# Interface mutations in an antibody Fv against a bacterial cupin domain protein

The target was a bacterial cupin domain protein: MRGFIQDIEELTVKNENFRQVLYTAKNCQLVLMALKPKEEIGAEVHTLDQFFRVEEGTGEAVLDGVRTPIRAGFAVVVPAGANHNIINTGKDPMKLYTLYSPPNHRDGVVHHTRAEAEADNEHFDGKTSELQLTNKDNGLQKS

The starting Fv, numbered sequentially along its heavy (H:) and light (L:) chains, was: VH: QVQLVQSGAEVKKPGASVKVSCKAFGYTFEVYDFHWVRQAPGQGLEWVGWISGYNGRTNYAQKFQGRVTMTRDTSISTAYMELSRLRSDDTAVYYCARSSPSKLKLDIWGQGTMVTVSS VL: DIQMTQSPSSVSASVGDRVTIACRASESIYRLLNWYQQRPGKAPQLLIYAADKLQSGVPSRFSGSGSGTDFTLTINSLQPEDFATYYCQQGKGLRLTFGGGTKLEIK

Here is the predicted structure of the unmutated complex.
């Protein structure tokens, strides 16, 4: 089956992993995130665009040094070049999903903790979710 | 193996232009960014700018704005830097290097291309 | 643009010594600092990223530390192949900047 059709709110709320790649297309990548109380994604900049949707919890978004309170229902759009962070300032887990455009992570990556994510030197390798399925269906190996 | 291979050395007169190429091997070209960094003889590293392999968006150091143009051709996995109106103080080794979009670290470097500008 | 200041500009040391190189940013760059080694006549090579993470294949005698504005590269038990120039580089802004370099000479 081509594409991804699932209850994203349910998947997001149930997710316990810091990062979990759900689906990778050529031009976008859908990823779940969860932050423990006081945890943060970490200040960074990237040359791609990124959308976040908060499904559960409270915290702050930081965009180019400007801090804004966020909660369930908020969207954050980070354009390429913006310095950004997402911080869980609440006492409960913060659950979010994000779309990268273009993809940023290797398809199928799971990072259970922020420490695992920071230690993993992975990056999107061009292999989309549909490419992986095609290889399995045909029994072919790509080199 | 993952590598970047640059075009050969160039000798130019003041006022001319130079175009340096950087061909990528062993990985998917369009999912990385490409940076150009130069080093004058006996001097340190100086960042010139970058280009996205994905969409060709660029950012240049202010010093080079108006004189540098970076392009890429995804069909042959090659990035280019063109520097115009050359002067003697543009004499340097020009390196290309790649980064992932998210860490801005230059993890693979080309061998460098010497550009000599002399009258 | 963010200025990066390295010190010292050069250092001489013996095999087996511990060497420390400092890098200071003109504003907080959080932990977004990278270190490079450049051997004579060669392209730079990434050593450390995100202040303290070793790039794959880099010997464990190299370590990095710091956050905010002040960063340190440490080489424990200096080896002959560590003769090189070392550069720091900030990755907070899209316009990258490098420190001026530290030349390490082995006696």

All structures described here were predicted, and every judgement of binding was computed from their interfaces rather than measured.

## Contacts with target Asn27, Asn83 and His123

Round 1 mutated H:tyrosine 54 to valine and L:lysine 53 to tyrosine. H:Tyr54 had hydrogen-bonded to target Asn27 and rested against Pro102, while L:Lys53 lay against Glu118 (unprefixed residues are the target's). The variant was expected to be a much weaker binder than the starting design, which remained the template, meaning the best design so far. It could not be placed reliably on the target, so the cause stayed unresolved.

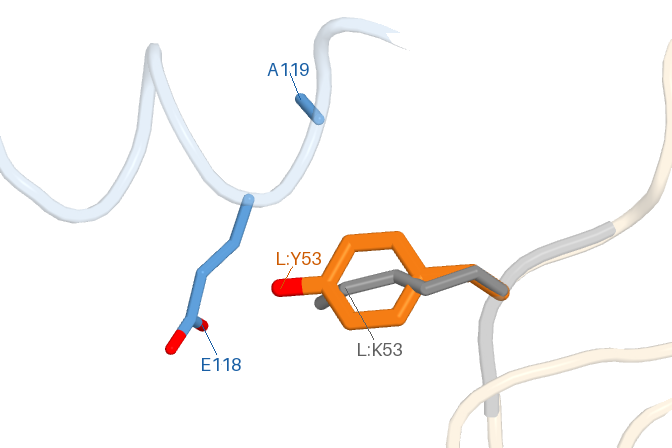
L:lysine 53 to tyrosine, overlaid on the template's pose near Glu118 and Ala119, with the old side chain gray, the new one orange and target residues blue. Each close-up shows one of several predicted models, with close polar atoms joined by dashes; a bond that most other predictions lack is treated as absent in the text.

Round 2 changed L:lysine 92 to serine, where the lysine had only grazed Val45 and Asn83. A stronger binder was expected, and it became the template. The serine hydrogen-bonded to Asn83, suggesting that a short hydroxyl side chain met this amide better than a long, flexible cation.

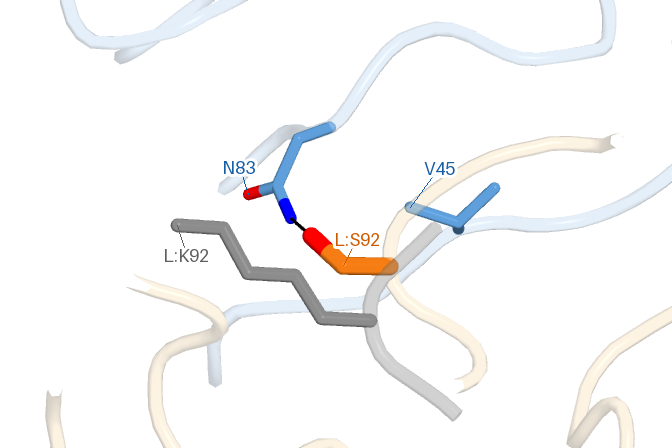
L:lysine 92 to serine, beside target Val45 and Asn83.

Round 3 combined H:serine 100 to proline with L:glycine 93 to asparagine. The serine had packed against His123, and the glycine had brushed Val45. This variant was expected to be a stronger binder, and both mutations were carried forward. Each position kept its contact, while the L:Ser92 backbone gained a hydrogen bond to Asn83 and H:Pro101 lost its packing against Leu48. Either mutation may have helped by restricting loop flexibility.

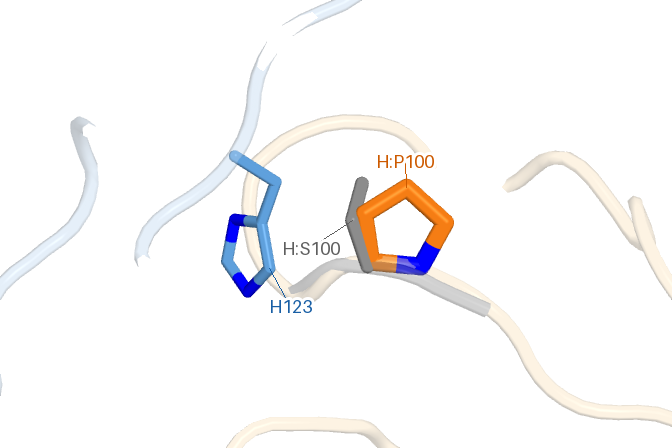
H:serine 100 to proline, beside target His123.

## The Ala43 to Thr47 loop and surrounding contacts

Round 4 mutated H:tyrosine 54 to serine and L:leucine 32 to glycine. The tyrosine had engaged Asn27 and Pro102, and the leucine had covered Ala43 and Glu44. The result was expected to be a much weaker binder. H:Ser54 lost the hydrogen bond and scarcely reached Pro102, and L:Gly32 made no lasting contact. New packing between L:Leu94 and Thr47 apparently could not compensate.

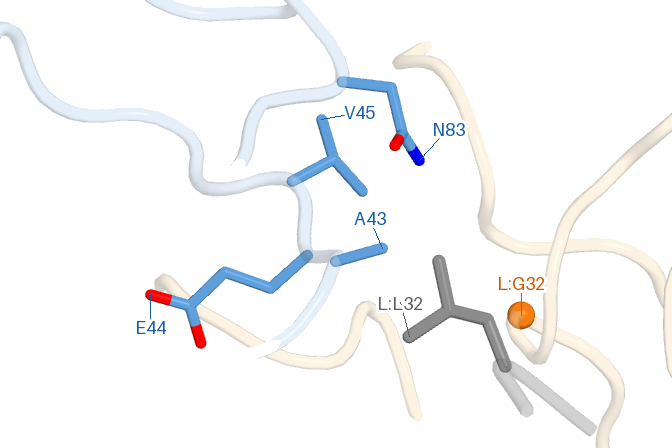
L:leucine 32 to glycine, with target Ala43, Glu44, Val45 and Asn83.

Round 5 changed L:tyrosine 49 to valine, at a framework position in light contact with Glu118 and Asn121. An about equally strong binder was expected, and the template was kept. Valine made no persistent contact, implying that the ring had contributed little in this template.

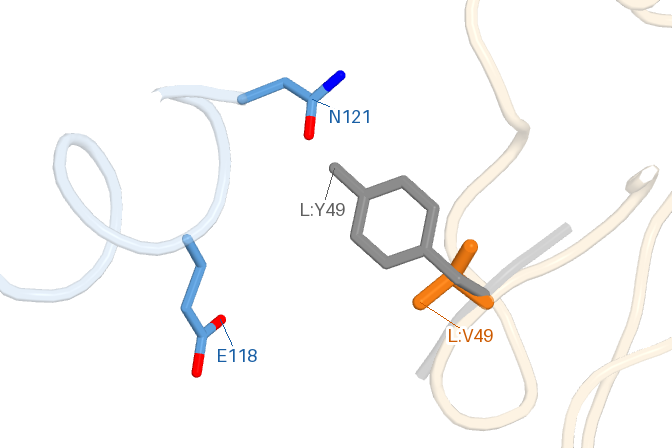
L:tyrosine 49 to valine, near target Glu118 and Asn121.

Round 6 paired H:valine 31 to serine with H:tyrosine 54 to asparagine. The valine had packed against Phe124 and bonded through its backbone to His123; the tyrosine had met Asn27 and Pro102. The pair was expected to make a much weaker binder. H:Ser31 kept its contacts and added a hydrogen bond to the Phe124 backbone, and H:Thr28 reached Gly126. H:Asn54 retained Pro102 but lost the Asn27 bond, a plausible cause that the pairing did not isolate.

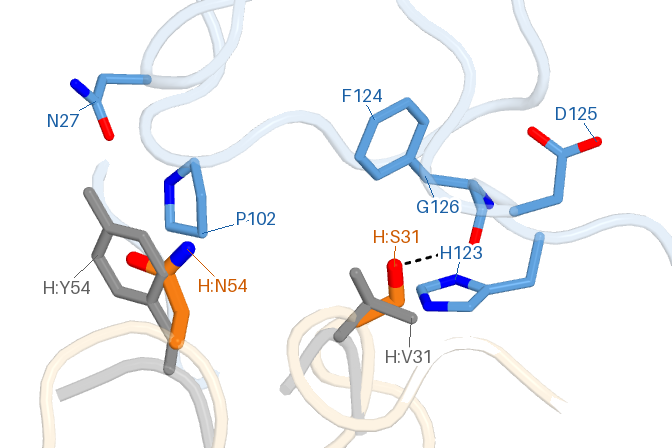
H:valine 31 to serine and H:tyrosine 54 to asparagine, with target Asn27, Pro102, His123 and Phe124.

In round 7, L:leucine 32 to threonine altered the side chain covering Ala43 and Glu44. This mutation alone was expected to give a much weaker binder. Threonine held no steady contact, and L:Ser92 lost its side-chain bond to Asn83, although L:Leu94 gained packing against Thr47. Leucine's nonpolar reach probably both filled the gap and steadied the neighbouring contact.

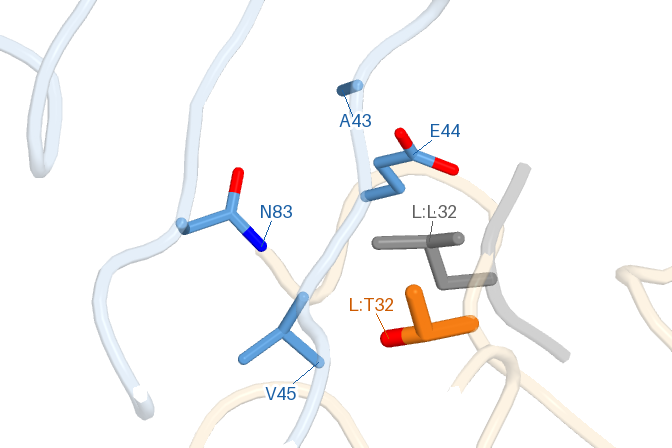
L:leucine 32 to threonine, with target Ala43, Glu44, Val45 and Asn83.

Round 8 introduced H:serine 102 to tyrosine and L:leucine 94 to glutamine. The serine had hydrogen-bonded to Asn104, and the leucine had rested on Gly81. A much weaker binder was expected. No dependable pose emerged, so crowding by the new ring and loss of nonpolar packing remained conjectures.

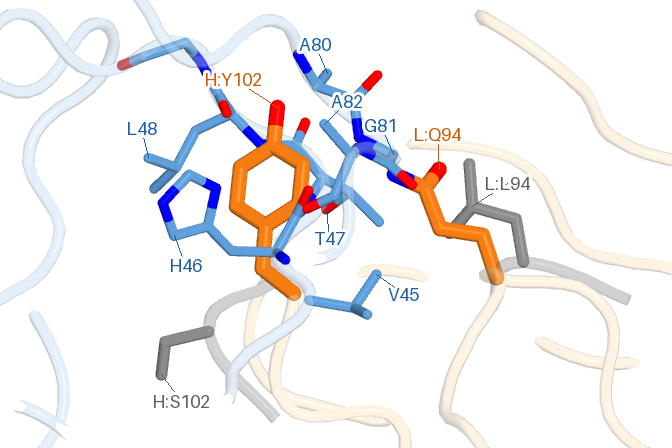
H:serine 102 to tyrosine and L:leucine 94 to glutamine, overlaid on the template's pose near target Val45 to Asp49 and Ala80 to Ala82.

Round 9 mutated L:tyrosine 30 to glutamine, replacing a ring that lay against Ala43. The variant was expected to be neither a stronger nor a weaker binder, and the template stood. Glutamine preserved the packing and hydrogen-bonded to Asn83, so an aromatic ring seemed unnecessary here.

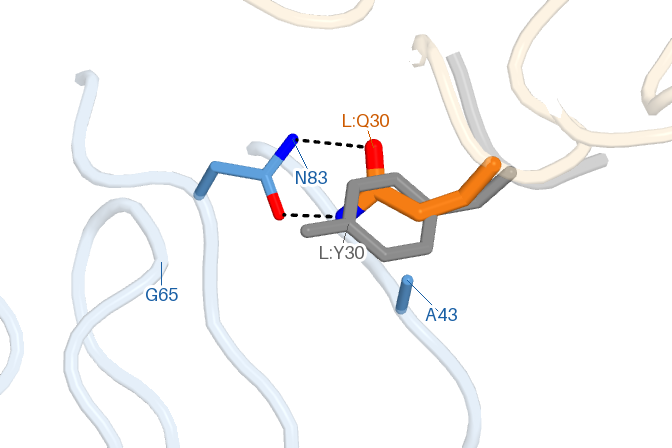
L:tyrosine 30 to glutamine, with target Ala43, Gly65 and Asn83.

Round 10 changed H:arginine 57 to serine and H:leucine 104 to tryptophan. The arginine had skimmed Ala80, and the leucine had packed against Val45. The expectation was a much weaker binder. H:Ser57 made no stable contact, and the tryptophan lay against Thr47 in a shifted pose, which cost L:Leu32 its Ala43 contact and L:Ser92 its side-chain bond to Asn83. The bulky indole may have displaced the Fv.

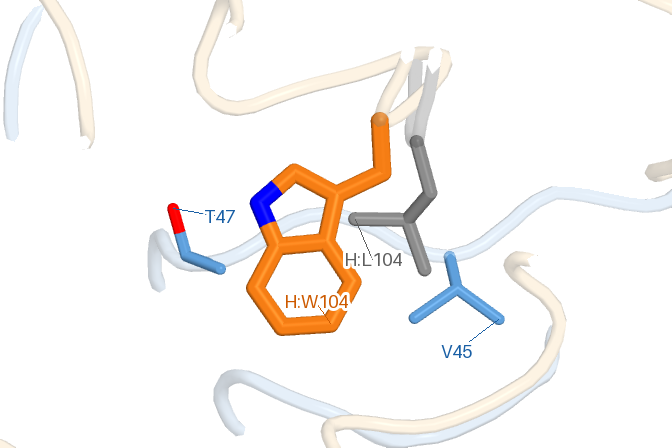
H:leucine 104 to tryptophan, beside target Val45 and Thr47.

## Heavy-chain loops facing Asn27, Thr47 and His123

Round 11 combined H:tyrosine 54 to phenylalanine with L:asparagine 93 to threonine. The tyrosine had contacted Asn27 and Pro102, while the asparagine had just reached Val45. This design was expected to be a much weaker binder. Its placement was too uncertain to interpret. Phenylalanine lacks the hydroxyl that presumably bonded to Asn27, but the light-chain mutation could also have contributed.

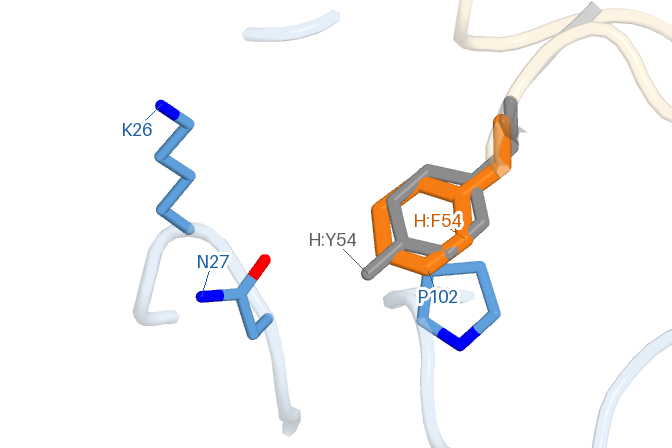
H:tyrosine 54 to phenylalanine, overlaid on the template's pose near target Lys26, Asn27 and Pro102.

Round 12 mutated H:proline 100 to threonine, at a position packed against His123. A weaker binder was expected. Threonine kept that packing and L:Leu94 gained contact with Val45, so the contacts did not explain the decline. Proline's constrained backbone may have held the loop in a favourable shape.

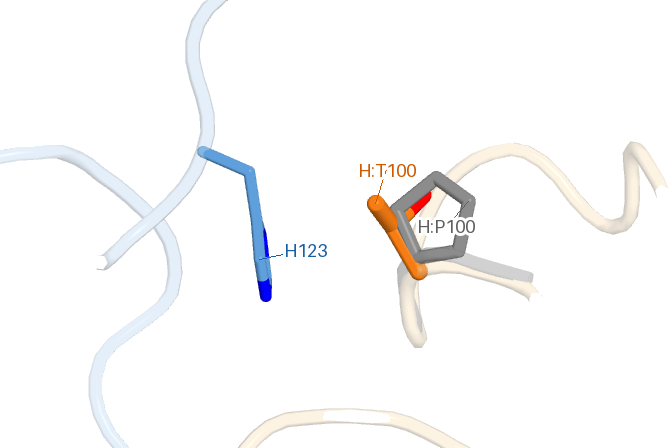
H:proline 100 to threonine, beside target His123.

Round 13 made the mutation H:tyrosine 54 to valine alone, replacing the partner of Asn27 and Pro102. It was expected to yield a weaker binder. Valine still packed against Pro102 but offered Asn27 no hydrogen bond. In keeping with the other replacements here, the site appeared to favour tyrosine's combination of length and a polar tip.

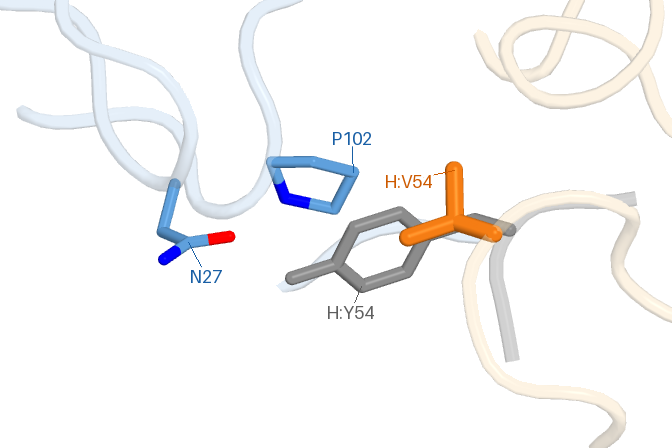
H:tyrosine 54 to valine, with target Asn27 and Pro102.

Round 14 joined H:aspartate 33 to arginine with L:serine 92 to threonine. The aspartate had packed against and hydrogen-bonded to Thr47; the serine had bonded to Asn83 through backbone and side chain. The variant was expected to be a much weaker binder. No trustworthy pose was available, although a long cation would plausibly fit poorly where a short carboxylate had accepted a hydrogen bond.

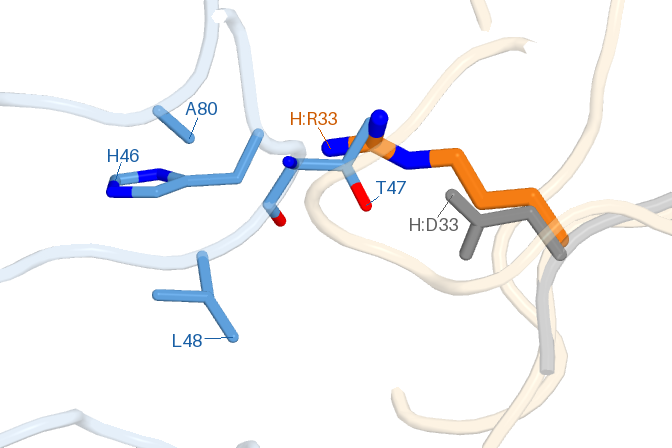
H:aspartate 33 to arginine, overlaid on the template's pose near target His46, Thr47, Leu48 and Ala80.

## The Glu118 to Gly126 segment and Val45

Round 15 changed H:threonine 28 to tyrosine and L:serine 92 to tyrosine. The old residues had hydrogen-bonded to the Asp125 backbone and to Asn83, respectively. The outcome was expected to be a weaker binder. H:Tyr28 lay against Asp125 and Gly126, and L:Tyr92 against Asn83, keeping its backbone bond. His123 lost contacts with H:Val31 and H:Pro101 but bonded to H:Tyr32. Ring packing seemed a poor substitute for the hydrogen bonds of the small side chains.

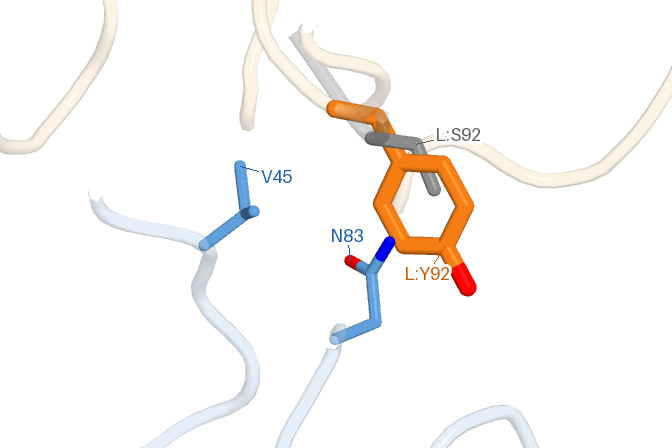
L:serine 92 to tyrosine, beside target Val45 and Asn83.

Round 16 mutated H:arginine 57 to serine and H:lysine 103 to glutamate, replacing residues in glancing contact with Ala80 and Val45, respectively. A stronger binder was expected, and both mutations entered the template. H:Ser57 had no steady partner and H:Glu103 only brushed Val45 and His123, so the contacts explained little. Reduced positive charge may have suited the acidic target.

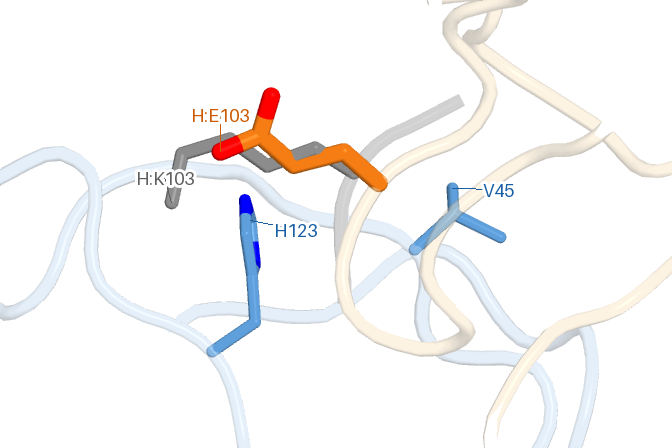
H:lysine 103 to glutamate, near target Val45 and His123.

Round 17 paired H:leucine 104 to glycine with L:lysine 53 to histidine. The leucine had rested on Val45, and the lysine had held Glu118 through packing, a salt bridge and a hydrogen bond to its backbone. The variant was expected to be a weaker binder. Glycine lost Val45 and histidine kept only the hydrogen bond. Lost nonpolar contact, lost charge pairing or both probably outweighed new packing between H:Ser102 and His46.

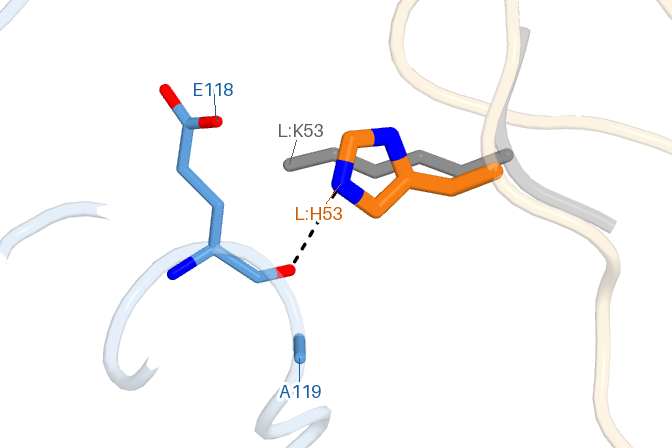
L:lysine 53 to histidine, beside target Glu118 and Ala119.

## The interface as a whole

The best design came from round 16 and was expected to be a much stronger binder than the start. It carried H:Ser57, H:Pro100, H:Glu103, L:Ser92 and L:Asn93: VH: QVQLVQSGAEVKKPGASVKVSCKAFGYTFEVYDFHWVRQAPGQGLEWVGWISGYNGSTNYAQKFQGRVTMTRDTSISTAYMELSRLRSDDTAVYYCARSPPSELKLDIWGQGTMVTVSS VL: DIQMTQSPSSVSASVGDRVTIACRASESIYRLLNWYQQRPGKAPQLLIYAADKLQSGVPSRFSGSGSGTDFTLTINSLQPEDFATYYCQQGSNLRLTFGGGTKLEIK

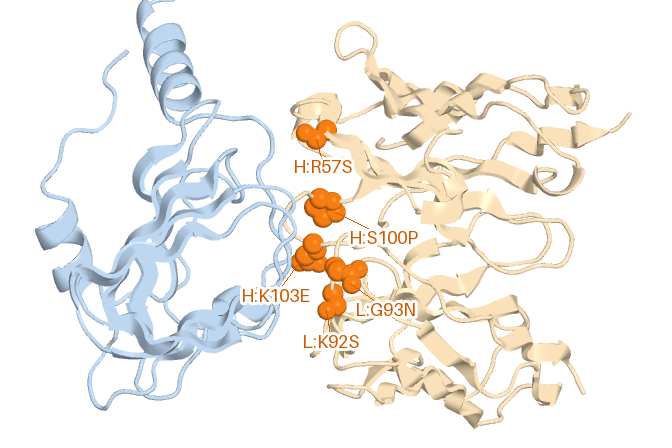
The final complex, with the target pale blue, the binder pale orange and side chains that differ from the start as orange spheres.

In this confidently modelled complex, the Fv mainly engaged target loops. The predictions favoured tyrosine at H:54 for Asn27 and Pro102, leucine at L:32 over Ala43 and Glu44, a small hydroxyl side chain at L:92 for Asn83, and proline at H:100 against His123. Paired mutations gave less direct support for a medium-sized nonpolar residue at H:104 on Val45, a cation at L:53 for helical Glu118, and short hydrogen-bonding residues at H:28, H:33 and H:102, facing Asp125, Thr47 and His123. H:Trp50 and H:Pro101 on Thr47, and H:Lys105 on Asn121, were never varied.

L:30 and L:49 each tolerated a non-aromatic replacement, and removing the positive charges at H:57 and H:103 together was favoured. The predictions argued against shortening L:Leu32 or replacing H:Tyr54 and, more tentatively, against bulky residues at the small polar positions or either extreme of size at H:104.